Side-chain replacements in a minibinder against an archaeal PUA-like domain

A methionine, set beside a tyrosine in one of the target's helices, lay beneath the long first helix of the starting binder. The target was the rRNA small subunit methyltransferase F RNA-binding PUA-like domain-containing protein of a Candidatus Woesearchaeota archaeon, possibly just one domain of it, and the binder was a three-helix miniprotein of 78 residues. All structures and binding outcomes here were computed, and none was measured.

Target sequence: MQGKFLAKKEIRRILEQLEKQWGFTSELDYLFFCNNKNRISLMNRDFGQLDLAKLRLNSVGLYFCEVMENGEIRLSIEGSQLVGPTATKNVISVDFDSARKWMYGQDLEIGSESIPETGFVILKHDDFFIGCGRFKNGIISNHVSKNRRIGTLS

Starting binder sequence: MSEEEREREEKFDELLIAFFTIIRTAKTLKKIMKKHGLDFDTSPFIRQLQEILREMAKLFVEDGEEVLEILAEMKKEL

The two are predicted to dock like this:
Amino acid sequence: MQGKFLAKKEIRRILEQLEKQWGFTSELDYLFFCNNKNRISLMNRDFGQLDLAKLRLNSVGLYFCEVMENGEIRLSIEGSQLVGPTATKNVISVDFDSARKWMYGQDLEIGSESIPETGFVILKHDDFFIGCGRFKNGIISNHVSKNRRIGTLS
Amino acid sequence: MSEEEREREEKFDELLIAFFTIIRTAKTLKKIMKKHGLDFDTSPFIRQLQEILREMAKLFVEDGEEVLEILAEMKKEL
């Protein structure tokens, strides 16, 4: 696993960006590990024993987000489930059919009566947070790479 | 670390992220389907996860024990 644990100042910048994008101010009491492709995983501070498979499953951590070149954050599905419940903005509710399409990797067209800001939004169906996508011009783009989409056989 | 080893480590990390993303997505969709009174067939996703595990095993033959532990945890999650 190649990357680095983030220093206190770097973590603060991530938290400031989460507040900017979603109004998220809750605590994330984890170690932040950033790999060489700007993907951040959250690791439990009680990270201890070298059981490689169990460590990989439990302590590679929660894949949390990707930091874009412009500093914007795109959450993973796990990140959307951590940030979404206390987010105060840029969360879009979708119906069941839209949630299914999204979770299979499709973009969504939003004929919304409330228009979110252009940028990354968290999606939910009822109380289920199902991911994060970029909203622009009435479309939420699904950036989940092909090898991470359910229902794809290779 | 050689460039070949670096590329192999990066590929493994990408496969591991894909593995857990698929699990989280399938579990979330299963809960949504259940709320709507619908069944959710997990068989295609188990096959998809098995293919990812097979690809990881090709990268680290000497780490077969790690792959077996990942498979065991997948069965608990689904």

Each mutant was built from, and compared with, the best design so far, called the reference. All replacements were in the binder.

1. With the starting design as the baseline, D13→W + K35→N kept predicted affinity about level. Both positions lay in helix 1. D13 had only grazed target M1 and Q2, whereas the tryptophan rested against target M1, S59 and V60. N35 stayed against target F128 but lost the lysine's salt bridge to target D126. The new packing may have offset the lost charge pair, or neither mattered much. The reference stayed.

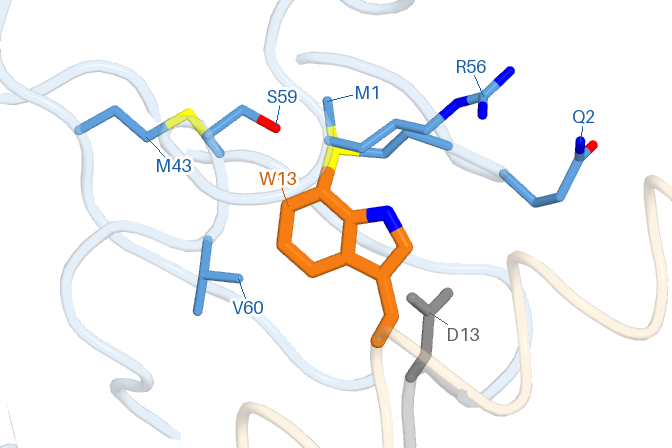
D13→W near target M1, Q2, S59 and V60, with the old side chain gray, the new one orange and target residues blue. The close-ups each come from a single predicted structure, whose polar contacts are dashed; a bond that most other predictions lack is treated as absent in the text.

2. Predicted affinity following T28→F + E66→D fell steeply, and the mutant was dropped. In helix 1, T28 had hydrogen-bonded to target Q81 while lying against target M103. In helix 3, E66 had formed a salt bridge with target R56. The mutant could not be placed reliably, so its contacts were unknown. Phenylalanine is much bulkier than threonine and lacks its hydroxyl, and the shorter aspartate may also have fallen short of the arginine.

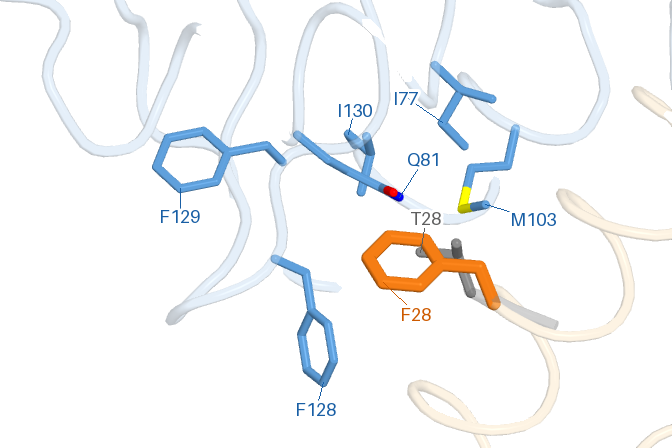
T28→F with target I77, Q81, M103 and F128.

3. The R6→Y + Q48→H pair was roughly neutral for predicted affinity. Near the start of helix 1, Y6 kept the arginine's contact with target Q2 and added a hydrogen bond to target N36. In helix 2, H48 reproduced the glutamine's hydrogen bond to the backbone of target R149. Each new side chain apparently covered for the old one, and the reference was unchanged.

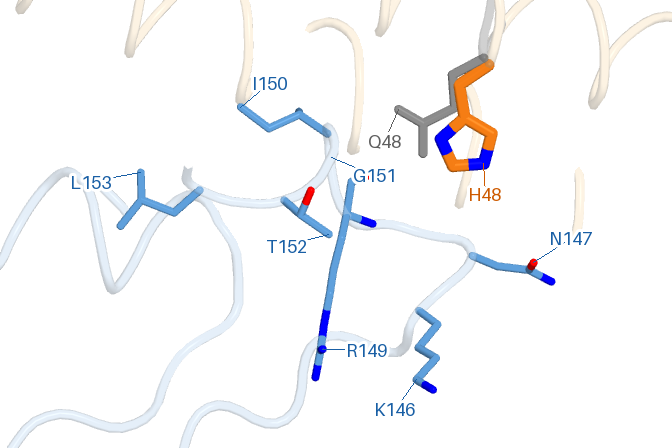
Q48→H beside target N147, R149 and I150.

4. Against the reference, T25→I + I70→K raised predicted affinity. In helix 1, T25 had touched target M103 and I150, while I25 settled against target I77 and M103. Isoleucine keeps threonine's branched shape but is wholly nonpolar, which plausibly suited these greasy neighbors. In helix 3, K70 only brushed target L57, where the isoleucine had packed. Position 25 seemed the likelier source of the gain, though it was not isolated. This mutant became the reference.

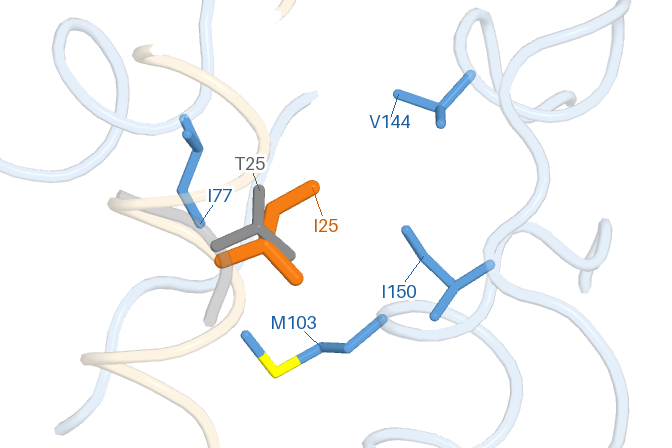
T25→I among target I77, M103, V144 and I150.

5. Modelled affinity after T28→Q + K70→V decreased sharply. Q28 reached target I77, M103 and F128 and hydrogen-bonded to the backbone of target F129, but gave up the threonine's bond to target Q81. Binder R24 also left Q81, pairing with target E78, and binder I25 lost target I77. V70 made no lasting contact. The longer side chain at 28 seemed to disturb its neighbors despite its own added contacts, and the mutant was discarded.

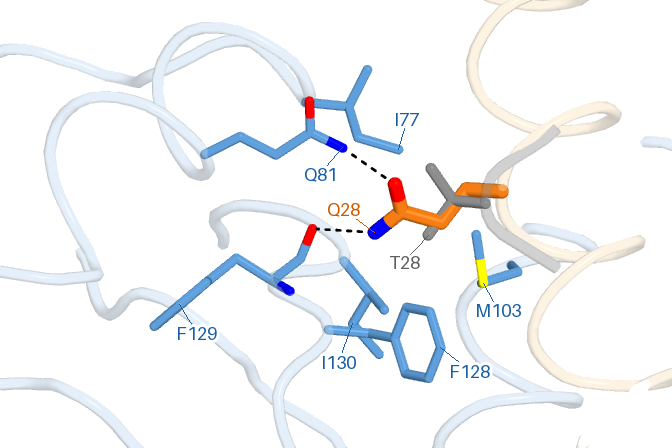
T28→Q with target I77, Q81, M103, F128 and F129.

6. The M33→E + E55→D pair greatly reduced predicted affinity, left no dependable model of the complex, and was not kept. M33, late in helix 1, had lain against target F96, and E55 in helix 2 had formed a salt bridge with target R148. A carboxylate is a poor partner for an aromatic face, and shortening the other acid may have broken its charge pair. Either could have been responsible.

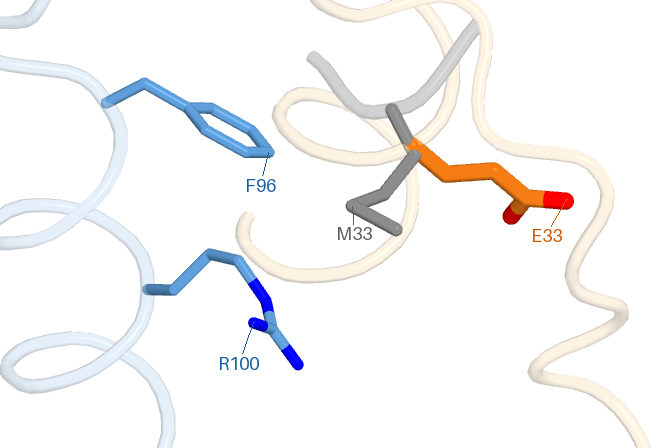
M33→E near target F96 and R100, with the mutant laid onto the earlier design's pose.

7. Relative to the reference, D13→I + P44→A lowered predicted affinity by a wide margin. In this reference, unlike the starting design, D13 formed a salt bridge with target R56, and P44 in helix 2 touched target I150. Isoleucine could not replace that charge pair, which may have mattered more now than when tryptophan was tried. With no trustworthy pose, the cause stayed open, and the reference stood.

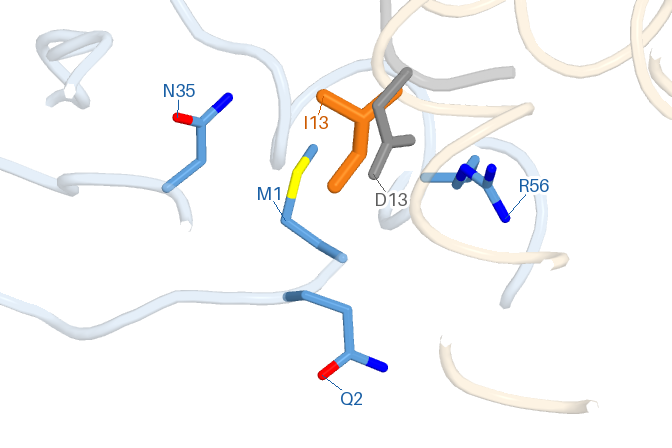
D13→I near target M1, Q2, N35 and R56, superposed on the earlier design's pose.

8. Computed affinity following I25→H + I52→S dropped heavily, and the mutant, which found no convincing placement, was set aside. Histidine put a polar ring where I25 had fitted against target I77 and M103, probably a poor match for that nonpolar patch. I52 in helix 2 had scarcely reached target R148, but a small polar serine there could have weakened the binder's own helical packing.

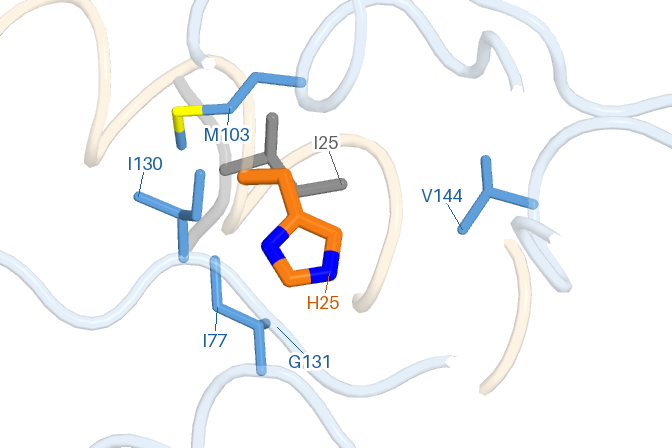
I25→H among target I77, M103, I130 and V144, shown on the earlier design's pose.

9. The F45→Y + K70→R pair made little difference to predicted affinity. In helix 2, Y45 kept the phenylalanine's contact with target I150 but lost that with target Y104. R70 lay more fully against target L57, while bringing its positive charge close to target K54. Small gains, including binder L16 against target R56, may have balanced these costs. Neither replacement was carried forward.

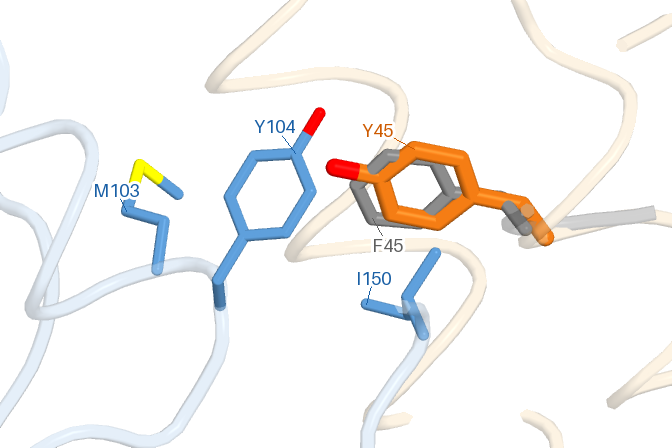
F45→Y with target M103, Y104 and I150.

10. With the reference as the baseline, L29→Y + P44→Y cut predicted affinity severely. L29 in helix 1 had rested on target M103 and Y104. Y29 kept M103 but traded Y104 for target I130, hydrogen-bonding to its backbone, while Y44 lost target I150 and only skimmed target V144 and R148. The binder shifted, and its I25 and T28 both came off M103. The larger rings may have pushed helix 1 out of its seat, and the mutant was dropped.

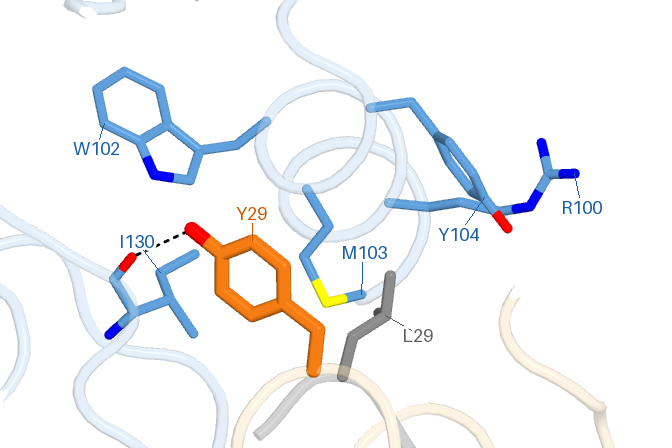
L29→Y with target M103, Y104 and I130.

11. Predicted affinity after F12→W + T28→N decreased greatly, leaving the reference in place. Early in helix 1, W12 lay against target R56 just as the phenylalanine had. N28, however, lost both the hydrogen bond to target Q81 and the close fit against target M103. Binder R24 again swapped Q81 for target E78 and also left target I77. The contacts pointed to position 28, where an amide seemed a poor substitute for threonine.

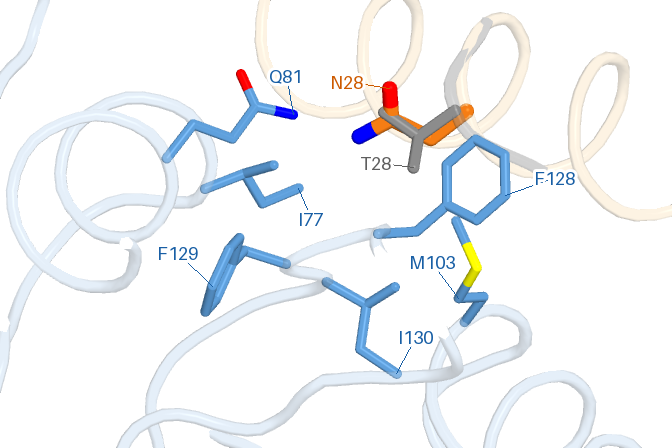
T28→N with target I77, Q81, M103 and F129.

12. The E10→Y + T28→S pair strongly reduced modelled affinity and was discarded. E10 in helix 1 had only grazed the target, whereas Y10 packed against target Q2, N36 and K37 and hydrogen-bonded to N36. S28 preserved the bond to target Q81 but no longer packed against target M103, and binder R24 once more turned to target E78. Serine is threonine without its methyl group, so the hydroxyl alone was probably not enough, although Y10 could also have contributed.

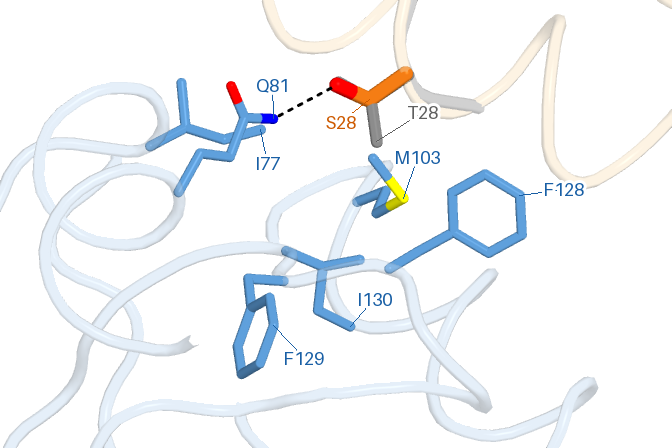
T28→S with target I77, Q81 and M103.

13. Measured against the reference, E14→P + E66→Y brought predicted affinity far down, with no reliable bound arrangement. E14 had formed a salt bridge with target R39, while E66 had no persistent target contact in this reference. Proline removed the charge and, lacking a backbone NH, probably also disrupted helix 1, making it the likelier cause. The reference stayed.

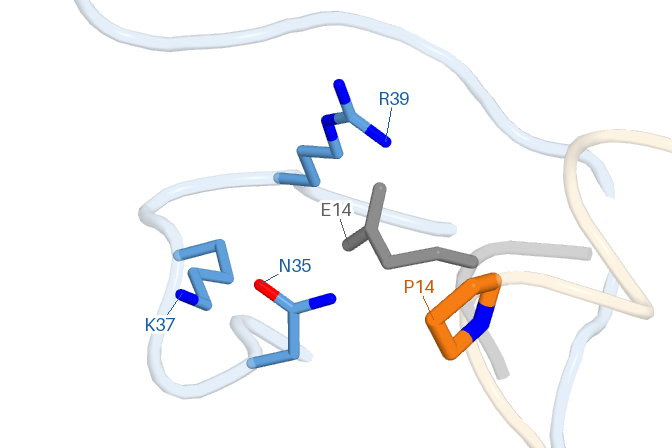
E14→P near target N35, K37 and R39, overlaid on the earlier design's pose.

14. Expected affinity following I25→N + L71→I decreased, and the mutant was not kept. N25 still touched target M103 but lost target I77, and binder F45 came away from target Y104. Position 71 in helix 3 made no lasting target contact with either side chain. Like the histidine mutant, this one suggested that polar groups suited position 25 less well than isoleucine.

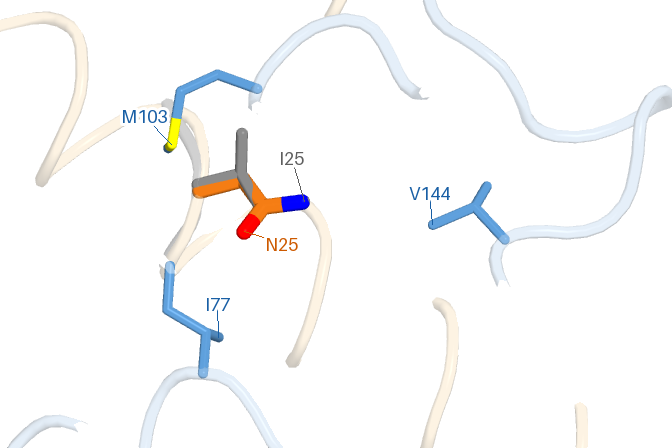
I25→N with target I77, M103 and V144.

15. The R24→A + M33→Y pair enhanced predicted affinity. R24 in helix 1 had lain along target I77, E78 and Q81, hydrogen-bonding to Q81, whereas alanine touched only E78. Y33 kept the methionine's contact with target F96 and extended to target R100, a sensible setting for a broad aromatic ring. Binder E14, L16 and I17 gained contacts with target K37, R56 and V60, respectively, while binder P44 left target I150. Either the ring or the removal of a long side chain could have improved the fit. This mutant became the reference.

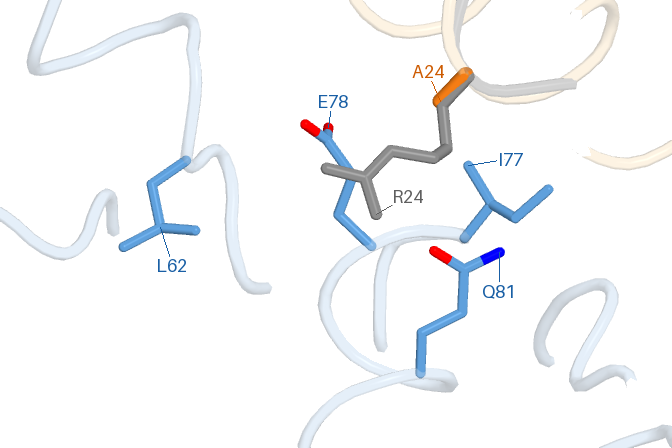
R24→A with target L62, I77, E78 and Q81.

16. Compared with the new reference, P44→V + Q48→E lowered predicted affinity steeply and gave no credible pose. Both positions lay in helix 2, where P44 now had no stable target contact and Q48 only brushed target R148 and L153. Such slight contacts did not explain so large a loss. The mutant was dropped.

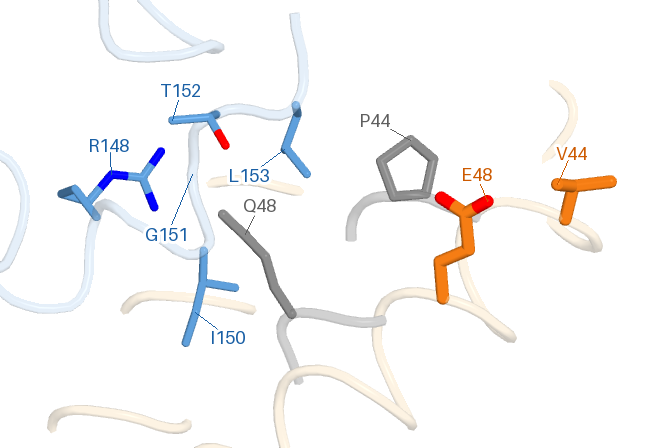
Q48→E + P44→V near target R148, I150 and L153, placed on the earlier design's pose.

17. Predicted affinity after P44→M + F45→M fell sharply, and the reference was retained. F45 had packed against target Y104, whereas P44 had been largely clear of the target. A flexible methionine may have supported this region, or the binder's own core, less well than an aromatic ring, since tyrosine had been tolerated at 45. No reliable model of the complex emerged to check this.

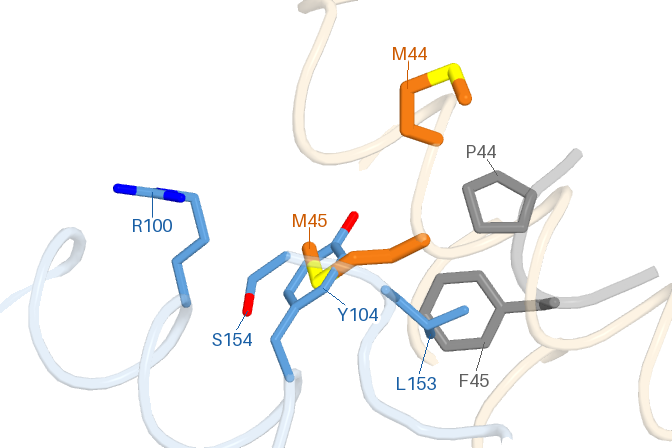
P44→M + F45→M near target R100, Y104 and L153, laid onto the earlier design's pose.

18. The I17→A + T21→D pair reduced computed affinity and was set aside. In helix 1, I17 had packed against target R39, V60 and Y63, whereas alanine barely reached target V60 and R148. D21 improved on the threonine's glancing contacts, lying against target Y63 and forming a salt bridge with R148, but binder E14 lost target K37 and R39. The new charge pair apparently did not repay the lost packing and the old salt bridge.

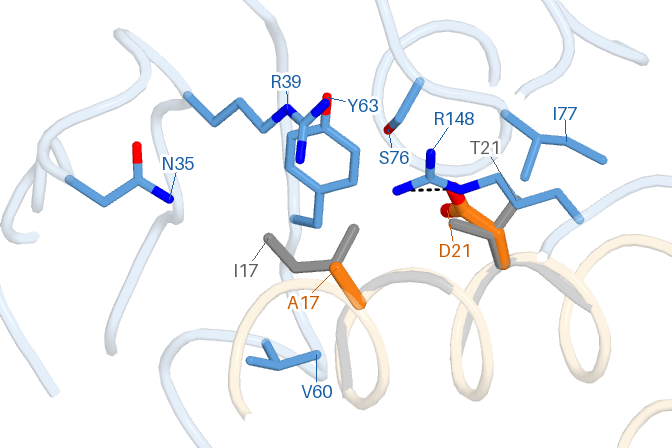
T21→D + I17→A with target R39, V60, Y63 and R148.

19. With the reference as the baseline, F20→Q + P44→I left predicted affinity about where it was. F20 in helix 1 had covered target L57, V60 and G61. Q20 kept V60 and hydrogen-bonded to the backbone of target G61 and L62, perhaps making up for the lost ring and for binder L16 leaving target R56 and V60. I44 stayed clear of the target, and its tolerance suggested that proline was not essential there. The reference was unchanged.

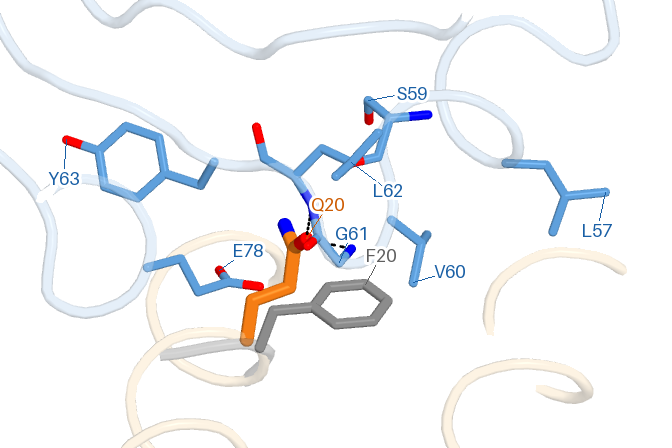
F20→Q with target L57, V60, G61 and L62.

The best design overall was mutant 15, which carried R24→A + T25→I + M33→Y + I70→K. It had higher predicted affinity than the start and a confidently modelled interface.

Final binder sequence: MSEEEREREEKFDELLIAFFTIIAIAKTLKKIYKKHGLDFDTSPFIRQLQEILREMAKLFVEDGEEVLEKLAEMKKEL

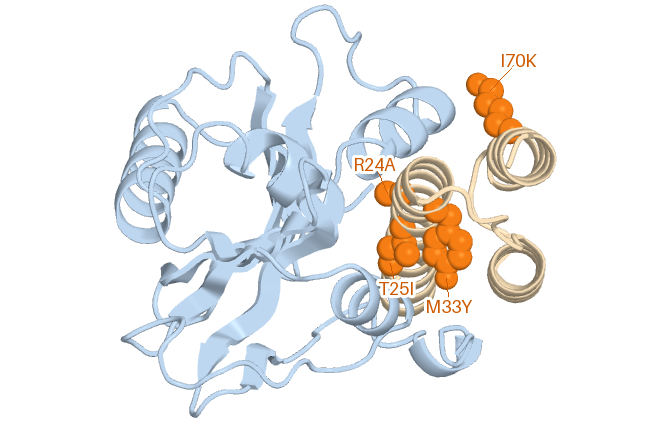
The whole final complex, with the target pale blue, the binder pale orange and the side chains that differ from the start as orange spheres.

Because replacements came in pairs, preferences at single positions remained inferences. The predictions favored an interface carried by binder helix 1, centered on target M103. They favored nonpolar isoleucine at binder position 25 against target I77 and M103, leucine at 29 against M103 and Y104, and threonine at 28, able both to hydrogen-bond to target Q81 and to pack against M103. Every mutant that altered T28 fared far worse. The best design also paired a small alanine at 24 with tyrosine at 33, the latter against target F96 and R100.

Earlier in the helix, the predictions favored a sizeable nonpolar residue at 17 against target V60 and Y63, with acids at 13 and 14 facing target R56 and R39. An aromatic ring seemed preferable at 45 in helix 2, while positions 6, 20 and 35 accepted the alternatives tried. The changes to avoid, on these predictions, were polar residues at 25, any of the tested departures from threonine at 28, a bulky ring at 29, an acid at 33, and proline within helix 1.